A phenylalanine in a loop stood out at this site on a HIT family protein from Marinilactibacillus, amid small hydrophobic side chains and scattered charges. The structures and binding changes described here were computed rather than measured, and may be mistaken.

Target sequence: MTDNVFAKIVAGEIPARKIYENEHVIAIMDLSQVTKGHTLVITKKQVRNIFDYDEELASNVFAAIPKIAKAIKNHNPEVKGLNILMNNEAVASQTVFHSHIHLLPRYGENDGFGLKWEDHSSDYTSEELDDIKANLIKALEGVK

Starting minibinder: GDEEIEEILERLINRVAAYIYILQWLLQEARKNGDEEKIEKIEEALEELQEAEKELIEILIKR

Structure prediction before any mutation:
């Protein structure tokens, strides 16, 4: 965990185009620019992903995000929307195991990003959905 | 154990991701300078590292 690229960027050992910084996060331009203005919000604390957040970290990180998001939207009148995503674990496309949140400005079709969502609602009976609900509620009761 | 192997894979993935980032930064500098030979060499190295990253991720996912 200690020698990942985002930890090095936070420490100032690797350069980045930083647009924001406070006590808890930095915001930098992602080098891939999936959409124009693609920004990463990176925690200064070395935590792997959402499963390692406590309430204090979550509050401080999210407190910064709306300001950065508004700046992204306002910097270019062509920005029509924003996707915010956090990839948690390799199966969800996390490739650096240090918490970072993508802010992707949206310009319309063919702007460089797209969501692929398949509707699988027909795979489930009402009883199966109620069982899933009950298991989720039970699991939530075990989380502090 | 299996947890030790996952930690090794994750450290390797983090290291490969760092090299990819550094090369992407150097690629931007090469493009700014118009250095066509350097651009080509860096792009080739990035392709190799990105393929390695994908393979390591696939191994980690399949565990």
């Amino acid at each position: 965990m200690t020698d990942n690229v985002f930890a090095k960027i936070v420490a100032g050992e690797i350069p980045a185009r930083k647009i924001y910084e406070n006590e808890h996060v930095i915001a930098i331009m992602d080098l891939s620019q999936v959409t124009k203005g693609h920004t990463l919000v990176i925690t200064k604390k070395q935590v792997r992903n959402i499963f390692d957040y406590d309430e204090e970290l979550a509050s401080n990180v999210f407190a910064a995000i709306p300001k950065i998001a508004k700046a992204i939207k306002n910097h270019n009148p062509e920005v029509k929307g924003l996707n915010i995503l956090m990839n948690n674990e390799a199966v969800a496309s996390q490739t650096v195991f240090h918490s970072h949140i993508h802010l992707l400005p949206r310009y319309g079709e063919n702007d460089g990003f797209g969501l692929k969502w398949e509707d699988h609602s027909s795979d489930y009976t009402s009883e199966e959905l109620d069982d899933i609900k009950a298991n989720l509620i039970k699991a939530l009761e075990g989380v502090k | 154990g299996d947890e030790e192997i996952e930690e090794i894979l994750e450290r390797l993935i983090n290291r490969v991701a760092a090299y990819i980032y550094i090369l992407q930064w150097l690629l931007q500098e090469a493009r700014k300078n118009g250095d066509e030979e350097k651009i080509e060499k860096i792009e080739e190295a990035l392709e190799e590292l990105q393929e390695a990253e994908k393979e390591l991720i696939e191994i980690l996912i399949k565990r």

The binder, which received every edit, laid its first helix across the target from Arg48 and Phe97 to Arg17 and Leu31. Its second helix met the target loop carrying Ala90, Val91 and Thr95. Each mutant was compared with the template, the best design up to that point.

The first mutant changed asparagine 14 to lysine, alanine 17 to glycine, alanine 18 to aspartate and isoleucine 61 to valine, and computed binding went far down. No reliable complex emerged. The original Asn14 had hydrogen-bonded to the backbone of target Phe97, a bond lysine may have been too long to reproduce.

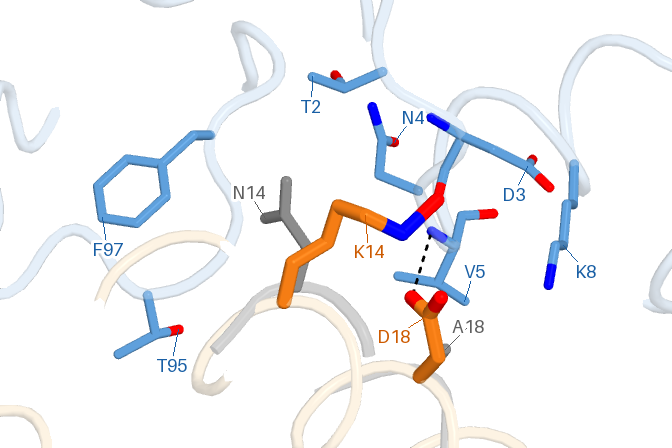
Asparagine 14 to lysine and alanine 18 to aspartate near target Asn4, Val5 and Phe97, with old side chains gray, new ones orange and target residues blue. Each close-up shows one of several predicted models, with close polar atoms joined by dashes; some don't hold up in repeat predictions, and the text doesn't count them.

Glutamate 10 to histidine, asparagine 14 to tyrosine, isoleucine 22 to leucine and tryptophan 25 to leucine sent computed binding sharply down. The binder's placement became uncertain. Glu10 had formed a salt bridge with target Arg48, and Trp25 had covered target Pro15, Ala16, Arg17 and Leu31, probably too broad a surface for leucine.

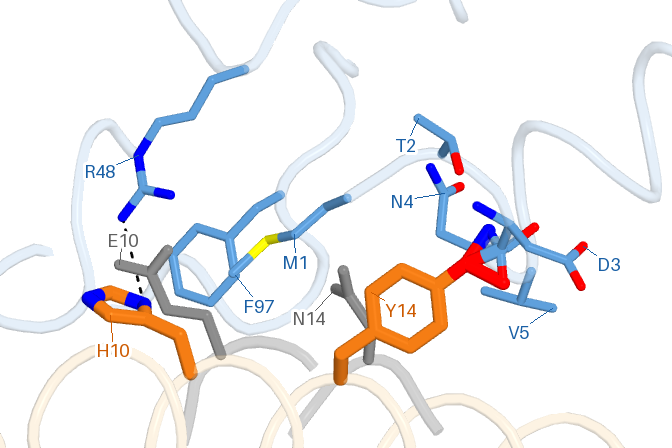
Asparagine 14 to tyrosine and glutamate 10 to histidine near target Asn4, Arg48 and Phe97.

With asparagine 14 to isoleucine and leucine 60 to phenylalanine, computed binding went steeply down, again without a dependable structure. An isoleucine side chain cannot hydrogen-bond, and phenylalanine may have crowded target Ala90.

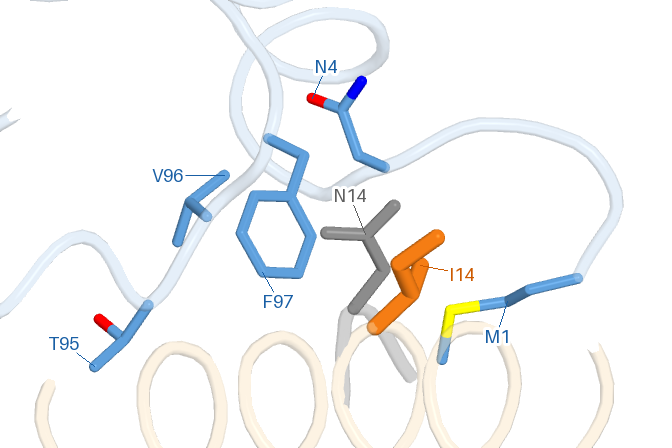
Asparagine 14 to isoleucine beside target Asn4 and Phe97.

Glutamate 10 to aspartate and alanine 18 to glutamate moved computed binding up. Asp10 preserved the contacts with target Arg48 and Phe97. Where Ala18 had reached only target Val5, Glu18 also touched Ile14 and formed a salt bridge with Lys8, despite the like charge of nearby Asp3. Binder Arg15 now paired with that aspartate. This charge network plausibly supplied the gain, and the mutant became the template.

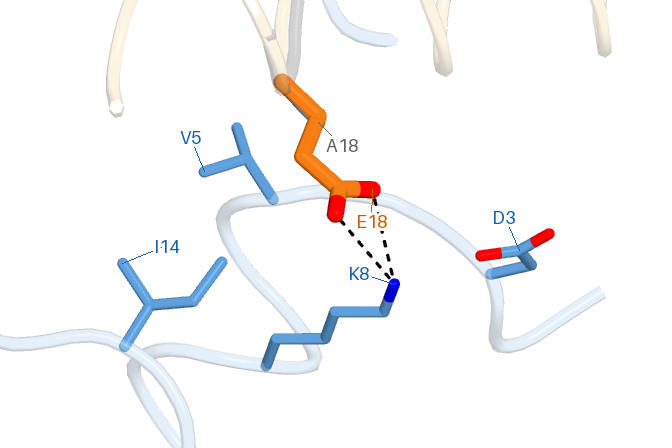
Alanine 18 to glutamate among target Asp3, Val5, Lys8 and Ile14.

Isoleucine 13 to threonine with glutamine 50 to phenylalanine left computed binding about level, and neither edit was kept. Threonine, branched like isoleucine, still rested against target Thr95 and Phe97, while position 50 made no lasting contact in either form.

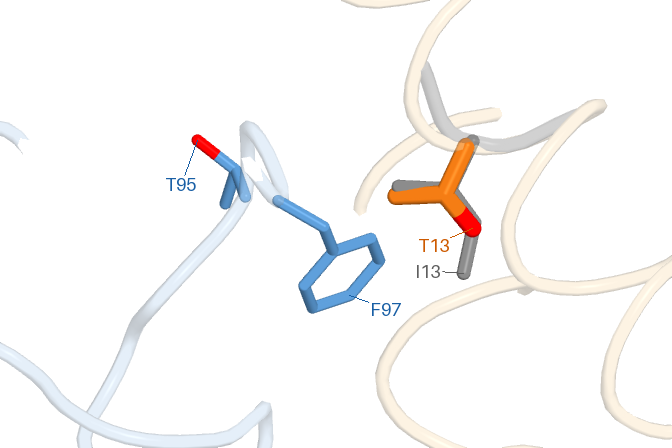
Isoleucine 13 to threonine beside target Thr95 and Phe97.

After arginine 15 to glutamate, glutamate 18 to isoleucine, glutamine 24 to lysine and glutamate 36 to lysine, computed binding hardly moved. The salt bridges to target Asp3 and Lys8 disappeared. Perhaps in compensation, Ile18 lay against target Asn4, Val5 and Lys8, and Lys24 hydrogen-bonded to target Ser32. The template stayed.

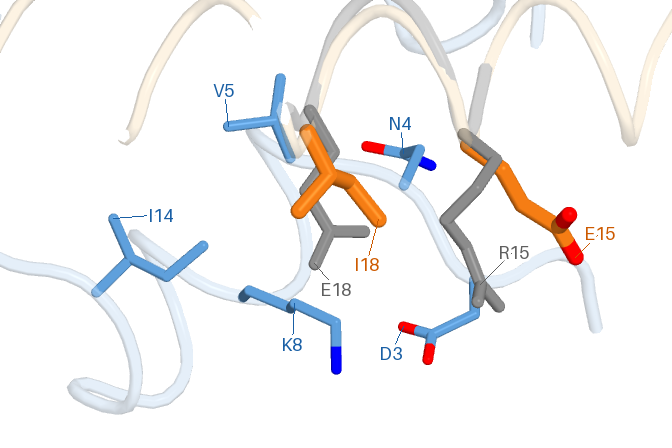
Glutamate 18 to isoleucine and arginine 15 to glutamate near target Asp3, Val5 and Lys8.

Isoleucine 22 to valine, isoleucine 57 to glutamine, leucine 60 to proline and isoleucine 61 to histidine brought computed binding down. Gln57 gained a hydrogen bond to the backbone of target Gln94, but positions 60 and 61 largely let go of target Ala90 and Val91. The lost hydrophobic contact, and proline's tendency to disrupt helices, probably outweighed that bond.

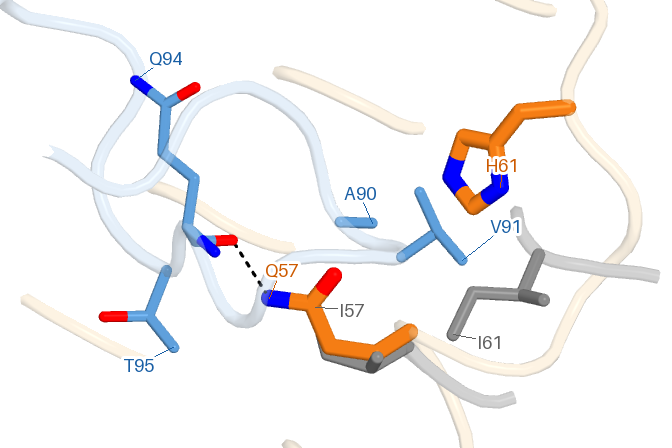
Isoleucine 57 to glutamine and isoleucine 61 to histidine near target Ala90, Val91 and Gln94.

For a mutant combining aspartate 10 to asparagine, arginine 15 to lysine, glutamate 18 to aspartate and isoleucine 61 to methionine, computed binding went far down. Neutral Asn10 offered target Arg48 a hydrogen bond in place of a salt bridge, and Lys15 failed to pair with target Asp3. The shorter Asp18 held target Lys8 but missed Ile14. Chemically modest edits apparently added up.

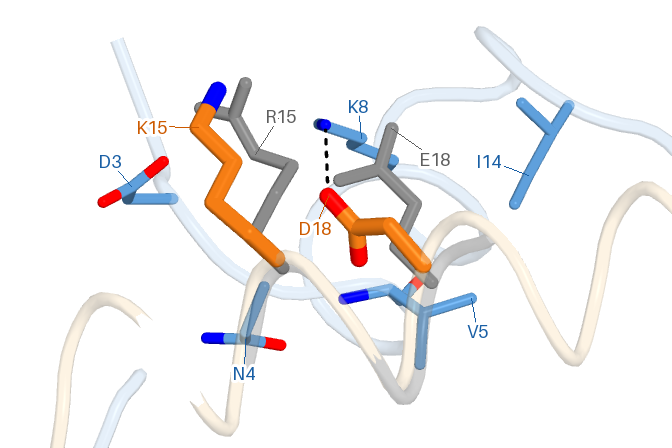
Glutamate 18 to aspartate and arginine 15 to lysine near target Asp3, Lys8 and Ile14.

Isoleucine 13 to phenylalanine and tyrosine 21 to arginine drove computed binding sharply down, leaving no trustworthy arrangement. Tyr21 had nestled among target Val5, Ile9, Ile14 and Leu31 while hydrogen-bonding to the Pro15 backbone. Such a greasy patch would probably accommodate a charge poorly.

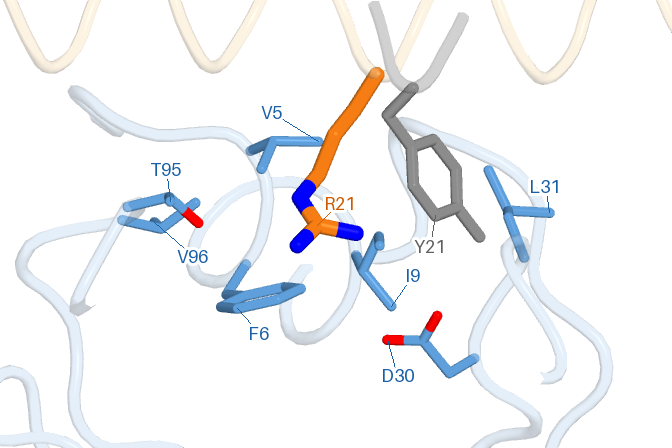
Tyrosine 21 to arginine among target Val5, Ile9 and Leu31.

When alanine 17 to leucine accompanied isoleucine 57 to glutamine, computed binding went down heavily. Leu17 only grazed target Thr95 and Val96, as alanine had, and Gln57 left target Ala90. Binder Asp10 also lost target Arg48 and Phe97, suggesting that the added bulk shifted the first helix.

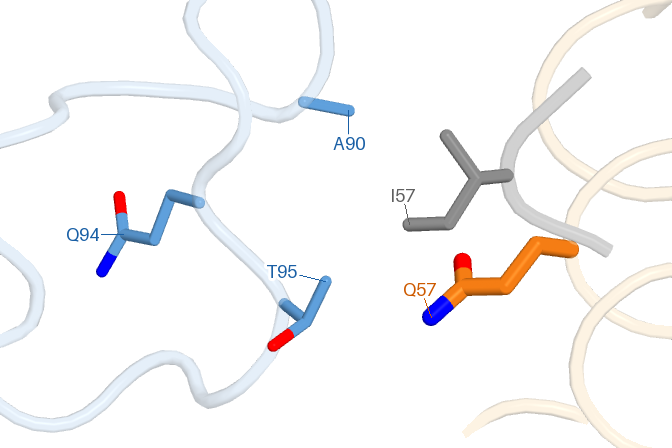
Isoleucine 57 to glutamine near target Ala90, Gln94 and Thr95.

Asparagine 14 to leucine, alanine 17 to proline, glutamine 28 to isoleucine and isoleucine 61 to threonine took computed binding down. Pro17 leaned on target Val96, but the nonpolar Leu14 and Ile28 gave up hydrogen bonds to target Phe97 and Arg17, respectively. Binder Asp10 again lost its partners.

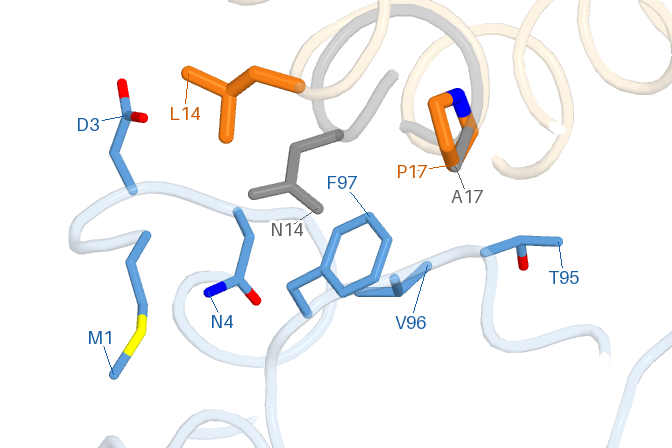
Asparagine 14 to leucine and alanine 17 to proline near target Asn4, Val96 and Phe97.

With aspartate 10 to tyrosine and asparagine 14 to isoleucine, computed binding went a long way down. Tyr10 hydrogen-bonded to target Arg48 but could not match its charge, and Ile14 retained target Asn4 while losing Phe97 entirely.

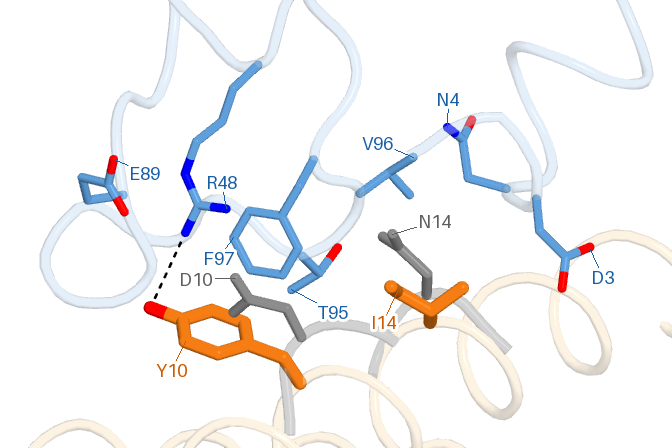
Asparagine 14 to isoleucine and aspartate 10 to tyrosine near target Asn4, Arg48 and Phe97.

Isoleucine 13 to leucine, alanine 17 to valine, tyrosine 21 to phenylalanine and leucine 60 to methionine pushed computed binding far down. Phe21 kept its hydrophobic neighbors but lacked the hydroxyl that had reached target Pro15. Val17 pressed against target Val96, while binder Asp10 lost its salt bridge and Asn14 its bond to target Phe97. Enlarging position 17 may again have displaced the helix.

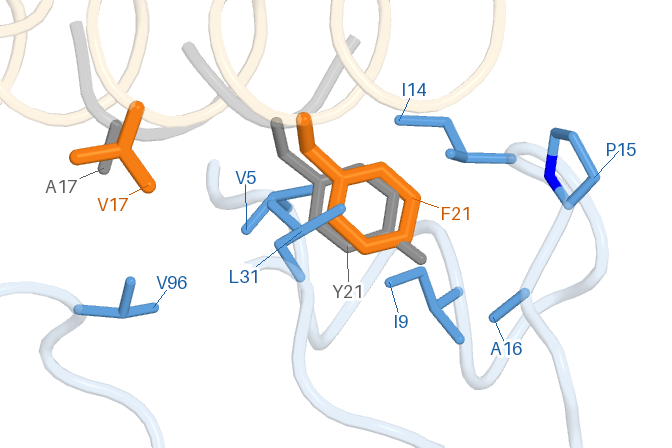
Tyrosine 21 to phenylalanine and alanine 17 to valine near target Ile9, Pro15, Leu31 and Val96.

Another mutant changed isoleucine 13 to glutamate, glutamate 18 to glutamine, tyrosine 21 to alanine and isoleucine 57 to arginine, and computed binding went steeply down. The complex could not be modelled with confidence. Likely costs included the missing ring, the lost charge opposite target Lys8 and new charges at formerly hydrophobic contacts.

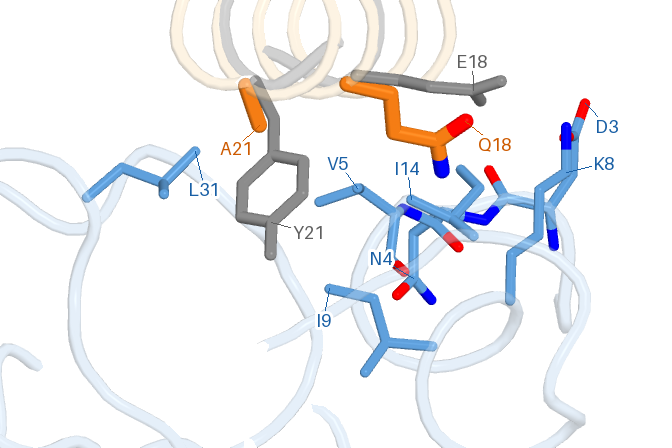
Tyrosine 21 to alanine and glutamate 18 to glutamine, overlaid on the template's pose, near target Val5, Lys8, Ile14 and Leu31.

Arginine 15 to glutamate and glutamine 28 to glycine left computed binding essentially unchanged, and the template stood. The salt bridge to target Asp3 and the hydrogen bond to target Arg17 both vanished, so they appeared dispensable.

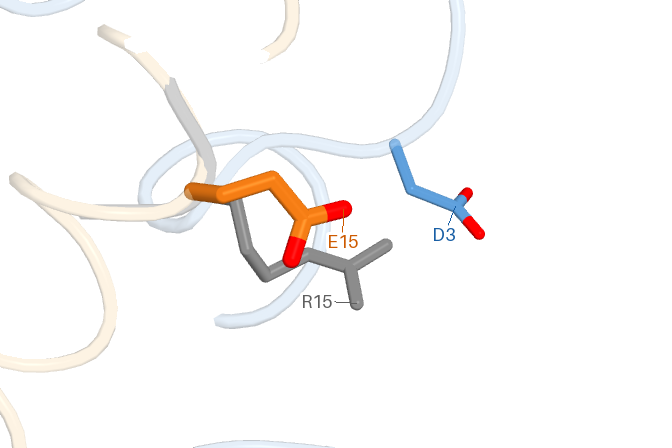
Arginine 15 to glutamate beside target Asp3.

With isoleucine 13 to threonine, alanine 52 to glutamate, glutamate 53 to glutamine and isoleucine 57 to methionine, computed binding went up. The template's Ile57 had touched only target Ala90, whereas flexible Met57 also reached Ser93 and Thr95. Binder Leu60 gained target Phe97, while Thr13 and Gln53 kept their predecessors' contacts and Glu52 made no stable one. Methionine was a plausible contributor, though never tested alone, and all four edits were kept.

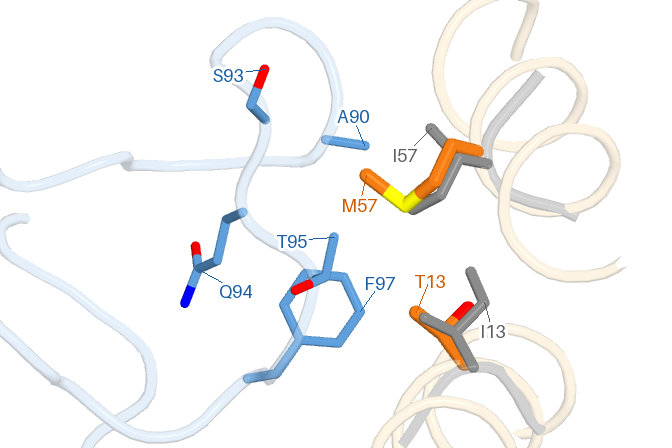
Isoleucine 57 to methionine and isoleucine 13 to threonine near target Ala90, Ser93, Thr95 and Phe97.

That mutant was the best overall, carrying Asp10, Thr13, Glu18, Glu52, Gln53 and Met57. Its computed binding was far above the starting design's, and its interface was predicted with confidence.

Final sequence: GDEEIEEILDRLTNRVAEYIYILQWLLQEARKNGDEEKIEKIEEALEELQEEQKELMEILIKR

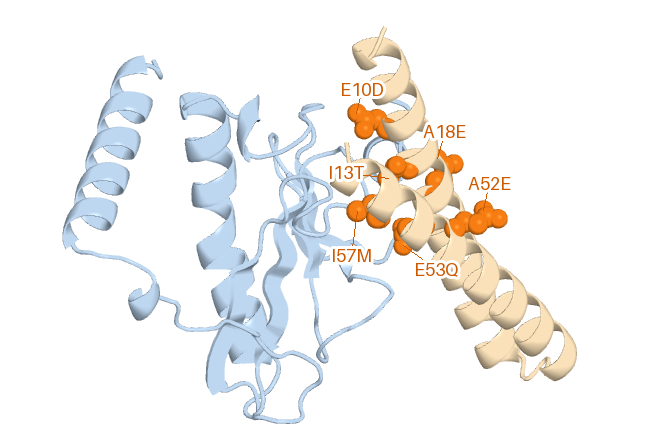
The final complex, with the target pale blue, the binder pale orange and side chains that differ from the start as orange spheres.

Because edits came in groups, the lessons for single positions remained inferences. On the binder's first helix, the predictions favored an acid at 10 for target Arg48, asparagine at 14 for the Phe97 backbone, and tyrosine at 21 for the hydrophobic patch and Pro15 backbone. The better designs also kept a small alanine at 17 and a broad tryptophan at 25. Position 13 accepted isoleucine or threonine, and 18 suited glutamate facing target Lys8, with isoleucine tolerated in one combination.

On the second helix, the predictions favored hydrophobic Met57, Leu60 and Ile61 against the target loop around Ala90. Binder positions 15 and 28 looked permissive. The edits to avoid were those that replaced the binder's Asn14, Ala17 or Tyr21, removed its charge at 10, or put proline and polar residues at 60 and 61.